Student: How does a nanobody grip a surface where charged side chains sit right beside greasy ones? That is the problem posed by this site on a Dabb family protein from Mycobacteriales.

The target is: MIKHVVAFKFRSEISDLDQQYIFAALNSFPDDYPTMRNWTLAPNSSNRDDTMSHAFIVEFDTRADLDAYLTGAAHEKFVQEVWRPAVKTQIIVTLESVGSIADSE

The starting nanobody is: QVQLVESGGGLVQPGGSLRLSCAASGSSLSTYIVGWYRQAPGEQRESVASMNSGGVTDYADSVKGRFTISRDNAKNTVALQMNSLKPEDTAVYYCHALRITRRGWDSYWGQGTQVTVSS

Predicted complex (target, then binder):
Amino acid sequence: MIKHVVAFKFRSEISDLDQQYIFAALNSFPDDYPTMRNWTLAPNSSNRDDTMSHAFIVEFDTRADLDAYLTGAAHEKFVQEVWRPAVKTQIIVTLESVGSIADSE
Amino acid sequence: QVQLVESGGGLVQPGGSLRLSCAASGSSLSTYIVGWYRQAPGEQRESVASMNSGGVTDYADSVKGRFTISRDNAKNTVALQMNSLKPEDTAVYYCHALRITRRGWDSYWGQGTQVTVSS
């Protein structure tokens, strides 16, 4: 099980309407990438740290499924044409279960 | 269809100034988010400055106070005034235009212009 987590903040010039359109594009990814599991996109509601305004979290069964998404032509097109121009800052974390922690339940 | 062509790059000494210009053809930029991006060898492309159709701007922290983005909708151009240049500003600079709609997006990149800050 691979978890891919992206926390981000939009640039100041990205209007609320443009943000909604970008969210719609992101939320369509599970339809385009059927290997995606448990897709979540949500605002950051933390009162302690507002550096990042939103995050999305998605799971893949294998590293190969994640890598196919990340290197796919559709992903690269969206990233180059929309995502990088719209995002002020982001943190990307890819997590792999160490076997017993998540599975010991 | 929009074509973007950058100009104004070159070699300049530290502390110097350059003005980059981006001319658009094929369609008006007036409804686009416009911006300047840069990429140094071995690095990812990063935003430098951007402006939406309402004039709201965003700047990278590393260039605030030194660089100014402007647009001229009548000439269909975007400019970047770069003052107090540092060697760290050396990169290929790209013009970008983005319009996001309910149905998708229109995104265009120029070919880039080299800026080199060196003694």

Tutor: It has to cover nonpolar surface while compensating polar groups for the water they lose. All the structures and outcomes here are computed from models of the complex, not measured. Numbering runs sequentially along each chain, without an antibody scheme.

Student: What is the expected outcome of p.Arg102Trp, in the binder's CDR3?

Tutor: Probably diminished binding, so the starting sequence remains our working design. Arginine lies against the target's helical Tyr21, and tryptophan does too. The contacts do not explain the loss.

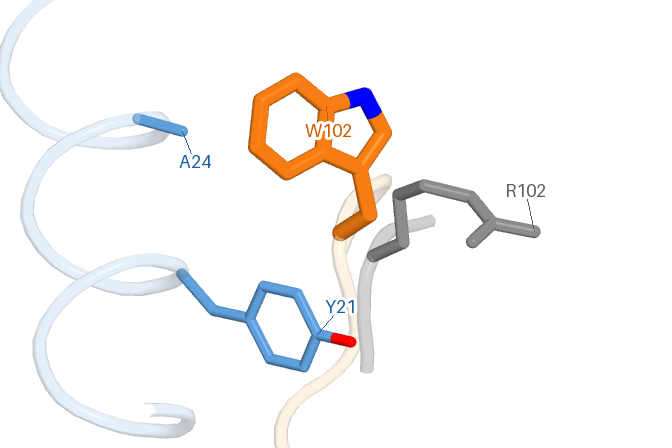
The p.Arg102Trp site, with the old side chain in gray, the new one in orange, and target Tyr21 and Ala24 in blue. Here and below, any dashes link polar atoms that lie close in one sampled model; only those that persist from model to model count as bonds in the text.

Student: If the working design acquires p.Ile33Asn in CDR1, which way does binding move?

Tutor: Upward, the prediction says, and the mutation is kept. Isoleucine only grazes target Glu13, Ile14 and Asp18, whereas asparagine forms a hydrogen bond with Asp18. An amide that can donate to a carboxylate plausibly suits this acidic spot better than a hydrocarbon does.

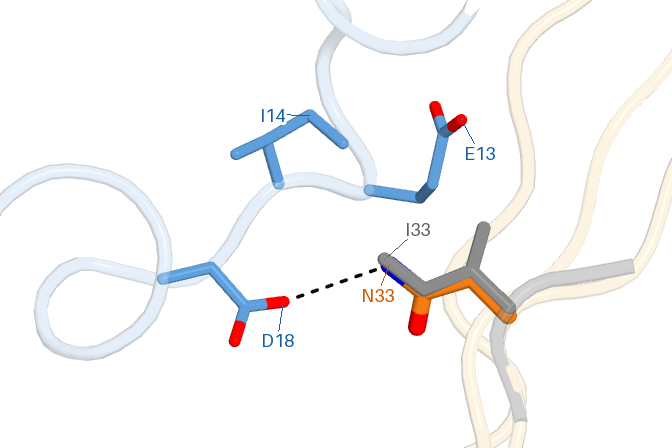
The p.Ile33Asn site beside target Glu13, Ile14 and Asp18.

Student: Compare p.Ile100Leu in CDR3 with the working design. Which should bind more strongly?

Tutor: The working design, by a wide predicted margin, so isoleucine stays. It rests on target Asp18, Tyr21 and Ile22, while the leucine variant cannot be placed reliably. Moving a branch point may disturb the fit, but there are no trustworthy new contacts to confirm that.

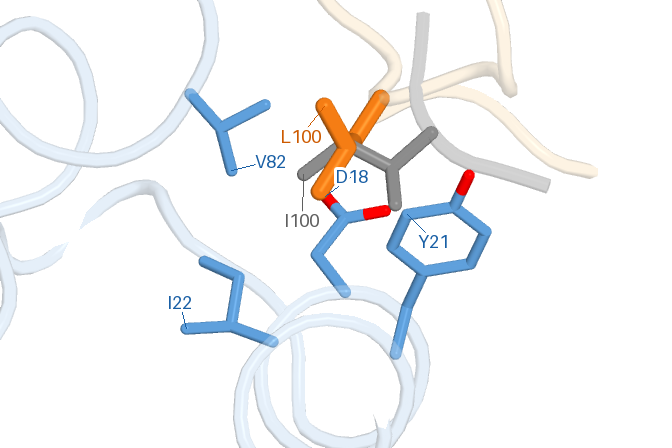
The p.Ile100Leu site with target Asp18, Tyr21, Ile22 and Val82.

Student: Would p.Trp105Phe, also in CDR3, make the binder better?

Tutor: Probably not; it is predicted to be worse and is dropped. Tryptophan covers target Phe78, Glu81 and Val82 and hydrogen-bonds to Glu81. Phenylalanine trades Phe78 for Lys77 and has no donor for that bond. Binder Ser107 and Trp109 gain bonds to Glu81, though Ser107 loses its bond to that residue's backbone. The rearrangement apparently cannot replace the indole.

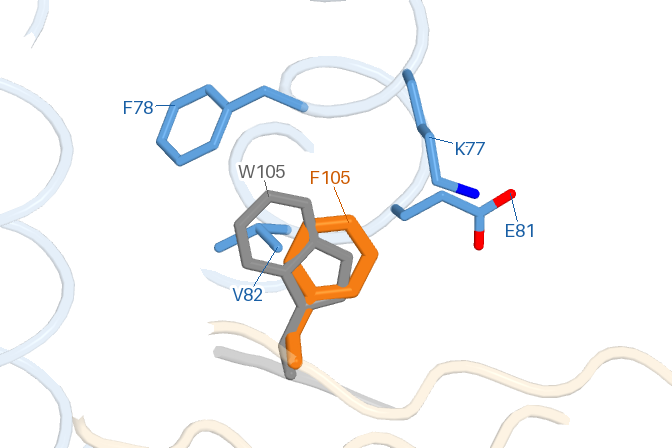
The p.Trp105Phe site with target Lys77, Phe78, Glu81 and Val82.

Student: With p.Leu98Met in CDR3, is binding tightened or loosened?

Tutor: Seemingly neither, as modelled, so leucine remains. It brushes target Glu81, Val82 and Pro85, while the more flexible methionine settles against Pro85. That closer nonpolar contact brings no evident advantage.

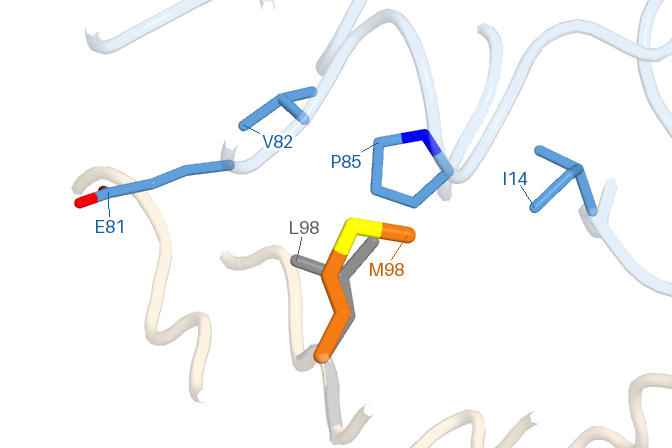
The p.Leu98Met site among target Ile14, Glu81, Val82 and Pro85.

Student: What should we expect from p.Asp58Tyr in CDR2?

Tutor: Greatly diminished binding is predicted, and aspartate stays. It forms salt bridges with target Arg11 and Lys88, hydrogen-bonds to the side chain and backbone of Ser12, and bonds to Arg11 through its own backbone. Tyrosine merely leans on Arg11 and Glu13. Elsewhere, binder Tyr37 and Tyr59 lose their bonds to target Pro85 and Lys88, and binder Ser50 stops pressing on Glu13. A bulky neutral ring seems a poor substitute for a carboxylate between two positive charges.

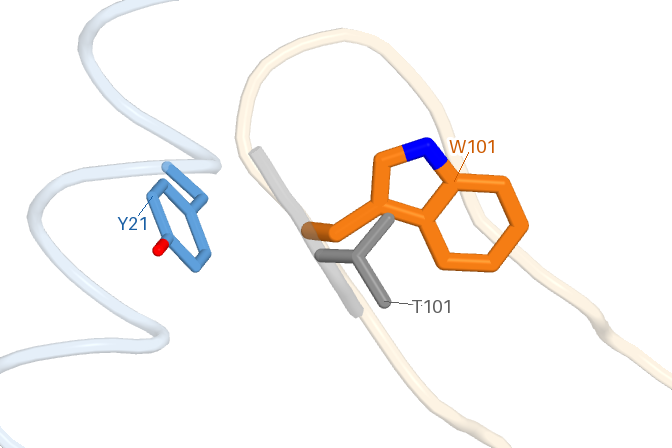
The p.Thr101Trp site beside target Tyr21.

Student: That skips ahead of p.Thr101Trp in CDR3. What is expected there?

Tutor: Probably unchanged binding, so threonine is retained. Both side chains only skim target Tyr21 in the models, which suggests that extra bulk here finds little to hold.

Student: And to return to p.Asp58Tyr, does removing a negative charge near target Glu13 move binding upward at all?

Tutor: The net predicted movement is steeply downward. Aspartate does sit near that like charge, but any relief appears to be outweighed by the lost salt bridges and hydrogen bonds.

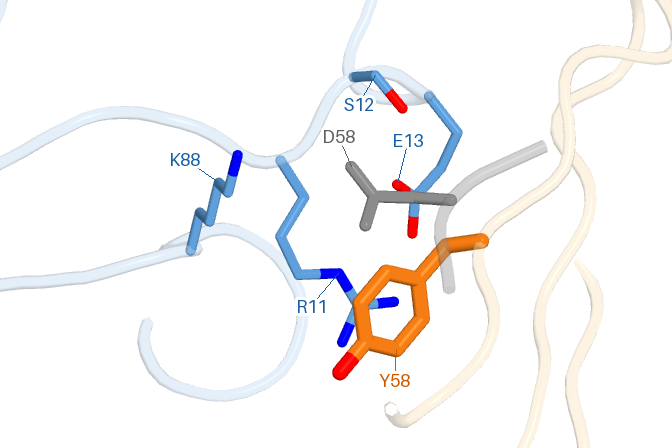
The p.Asp58Tyr site with target Arg11, Ser12, Glu13 and Lys88.

Student: Which should bind more strongly, the working design or its CDR2 variant p.Ser50Trp?

Tutor: The working design is predicted to be far stronger, and it stands. Serine sits against target Glu13 and hydrogen-bonds to both Glu13 and Arg11. With tryptophan, no dependable arrangement of the complex emerges. The likeliest reading is that an indole has no room here.

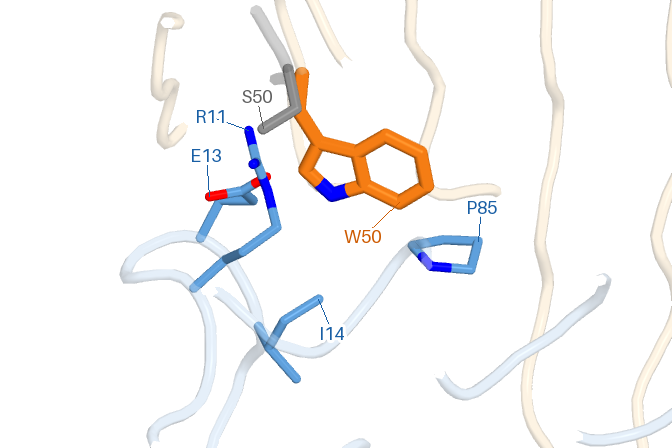
The p.Ser50Trp site with target Arg11, Glu13, Ile14 and Pro85.

Student: Would p.Trp105Tyr improve the binder?

Tutor: Probably not; it looks far worse in the prediction, so tryptophan stays. Like phenylalanine, tyrosine meets target Lys77, Glu81 and Val82, giving up Phe78 and the bond to Glu81 despite its hydroxyl. Binder Ser107 switches from the backbone of Glu81 to its side chain, and binder Tyr37 loses its bond to the backbone of target Pro85. The indole's size and donor geometry may both matter.

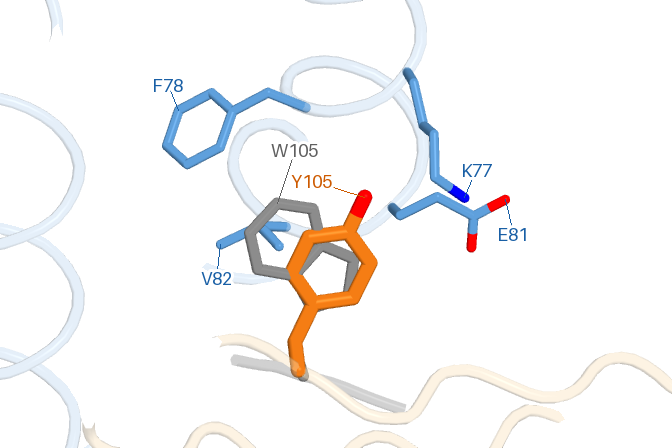
The p.Trp105Tyr site with target Lys77, Phe78, Glu81 and Val82.

Student: Does p.Asp58Gly tighten or loosen binding?

Tutor: It loosens it, by the look of the model, and is set aside. The salt bridges to target Arg11 and Lys88 and the bonds to Ser12 vanish, leaving a faint touch on Glu13. Binder Tyr59 again loses its bond to Lys88. Since both a small and a large replacement fare worse, the carboxylate itself is probably what counts.

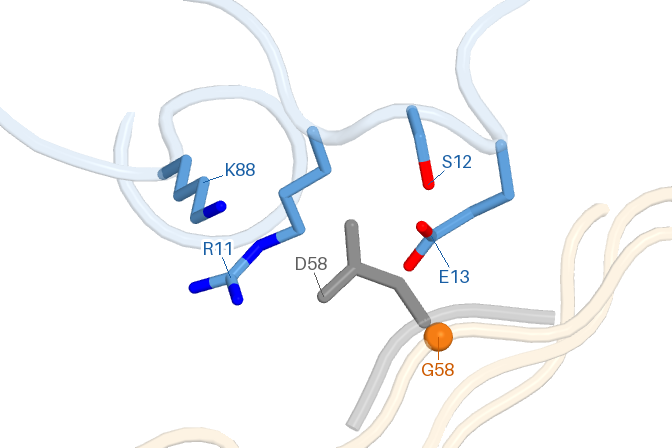
The p.Asp58Gly site with target Arg11, Ser12, Glu13 and Lys88.

Student: What is the expected outcome of p.Asn52Lys in CDR2?

Tutor: Sharply diminished binding is predicted, so asparagine remains. It nestles against target Glu13 and hydrogen-bonds to its backbone, while the lysine variant finds no convincing placement. A positive charge near glutamate sounds attractive, but the longer chain may be unable to reproduce that close backbone bond.

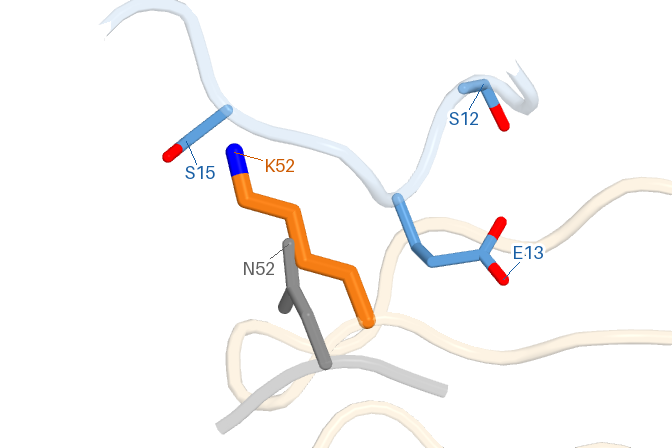
The p.Asn52Lys site with target Ser12, Glu13 and Ser15.

Student: Suppose CDR2 acquires p.Tyr59Phe. Where does binding go?

Tutor: Probably nowhere; the prediction stays flat and tyrosine is retained. Either residue bonds to target Lys88 through its own backbone, which would explain why the hydroxyl is dispensable.

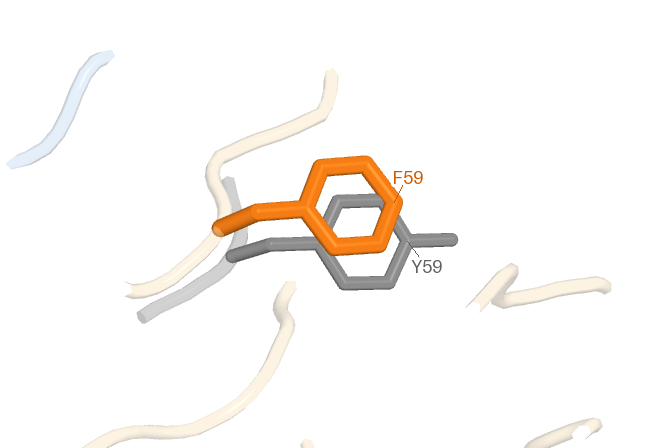
The p.Tyr59Phe site, with no target residue near enough to be drawn.

Student: How does p.Ser50Gly compare with the working design?

Tutor: The variant appears stronger in the model and becomes the working design, now p.Ile33Asn+p.Ser50Gly. Glycine gives up serine's hydrogen bonds to target Arg11 and Glu13 and hardly reaches either, so the contacts do not account for the gain. Relief of crowding is one possibility, and it would fit the tryptophan result too.

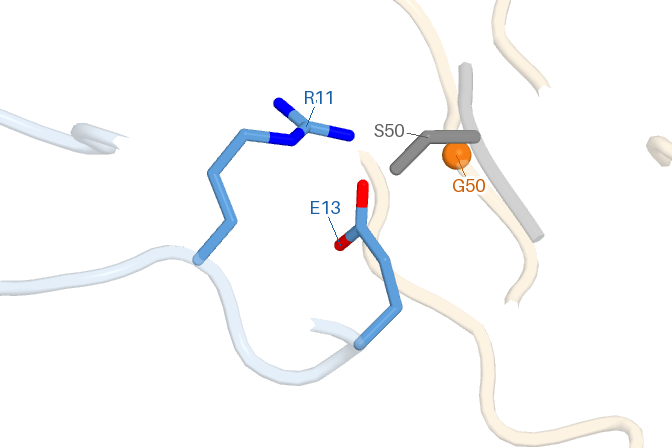
The p.Ser50Gly site beside target Arg11 and Glu13.

Student: Would p.Asn33Ser make the binder better?

Tutor: Probably not; predicted binding falls, and asparagine stays. Its hydrogen bond to target Asp18 is lost, with serine only brushing Glu13 and Asp18. Taken with isoleucine, this suggests that the position needs both a donor and enough length to deliver it.

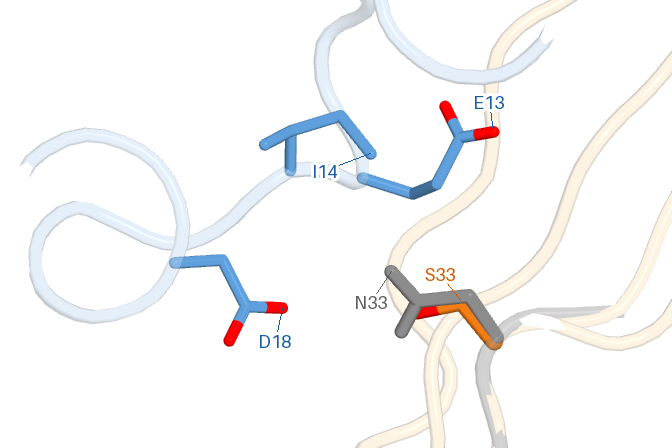
The p.Asn33Ser site with target Glu13, Ile14 and Asp18.

Student: With p.Thr101His, is binding tightened or loosened?

Tutor: Seemingly neither, in the prediction, so threonine remains. Histidine makes the same glancing contact with target Tyr21 as threonine and tryptophan. This position appears to lie at the fringe of the interface.

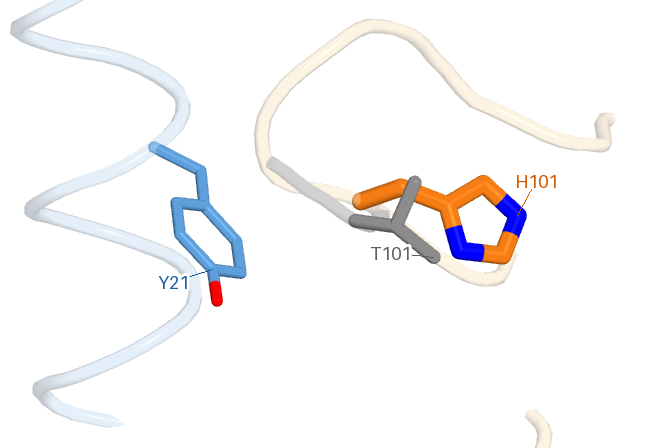
The p.Thr101His site beside target Tyr21.

Student: What is expected of p.Ser107Pro in CDR3?

Tutor: Much weaker predicted binding, and the variant is dropped. Serine lies against target Glu81 and hydrogen-bonds to its backbone. Proline keeps no consistent contact, and the binder sits differently on the target. Proline has neither a hydroxyl nor a backbone NH, and its ring restricts the chain, so it may both remove the bond and reshape the loop.

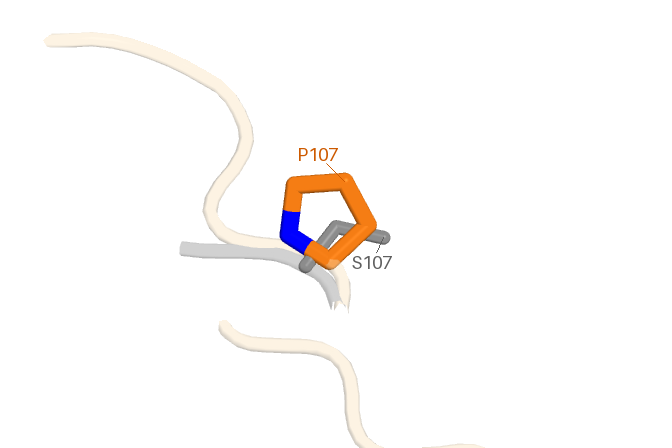
The p.Ser107Pro site, with the old binder superimposed on the new pose and no target residue near enough to be drawn.

Student: If the present working design acquires p.Ile100Leu, which way does binding move?

Tutor: Upward, most likely, according to the model, and the mutation is kept. Leucine preserves isoleucine's contacts with target Asp18, Tyr21 and Ile22 and adds Val82, although binder Trp105 loses a contact with target Lys77. Its branching may let it span more of the nonpolar patch. The same mutation fares far worse with serine at binder position 50, so the outcome seems to depend on background, for reasons the contacts leave unclear.

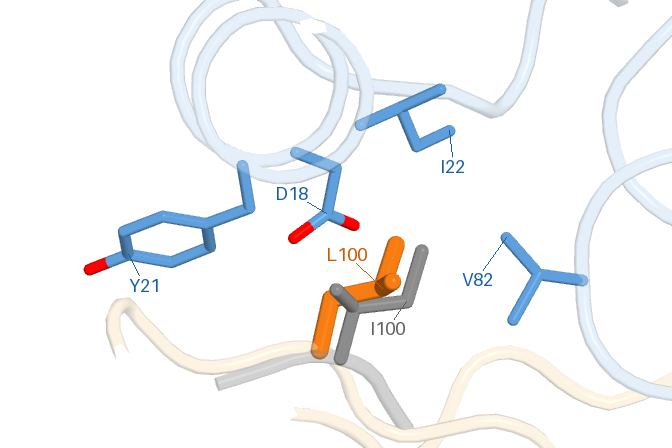
The p.Ile100Leu site among target Asp18, Tyr21, Ile22 and Val82.

Student: Which design comes out best overall?

Tutor: The one carrying p.Ile33Asn+p.Ser50Gly+p.Ile100Leu. It is predicted to bind far better than the start, with a confidently modelled interface.

Its sequence is: QVQLVESGGGLVQPGGSLRLSCAASGSSLSTYNVGWYRQAPGEQRESVAGMNSGGVTDYADSVKGRFTISRDNAKNTVALQMNSLKPEDTAVYYCHALRLTRRGWDSYWGQGTQVTVSS

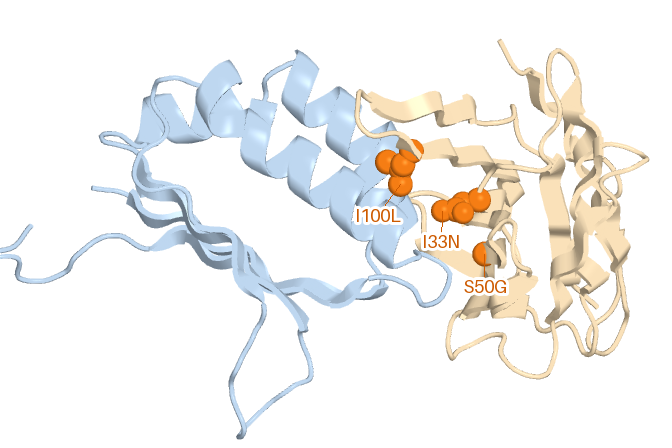
The whole final complex, with the target in pale blue, the binder in pale orange, and side chains that differ from the start as orange spheres.

Student: So what does this target want from a binder?

Tutor: On the polar side, the predictions favor compact, well-placed partners: binder Asp58 for target Arg11, Ser12 and Lys88, binder Asn52 for the backbone of target Glu13, and binder Asn33 for target Asp18. At binder position 50 they prefer glycine, even at the cost of hydrogen bonds.

Along the helices, they favor binder Trp105 over target Phe78, Glu81 and Val82, with binder Ser107 holding the Glu81 backbone. Binder Leu100 suits the patch of target Tyr21, Ile22 and Val82 once Gly50 is present, and arginine is preferred to tryptophan at binder position 102. Binder positions 59, 98 and 101 tolerate the mutations tried without benefiting.

The predictions argue against bulk at binder position 50, lysine at 52, losing the carboxylate at 58, a smaller aromatic ring at 105, and proline at 107.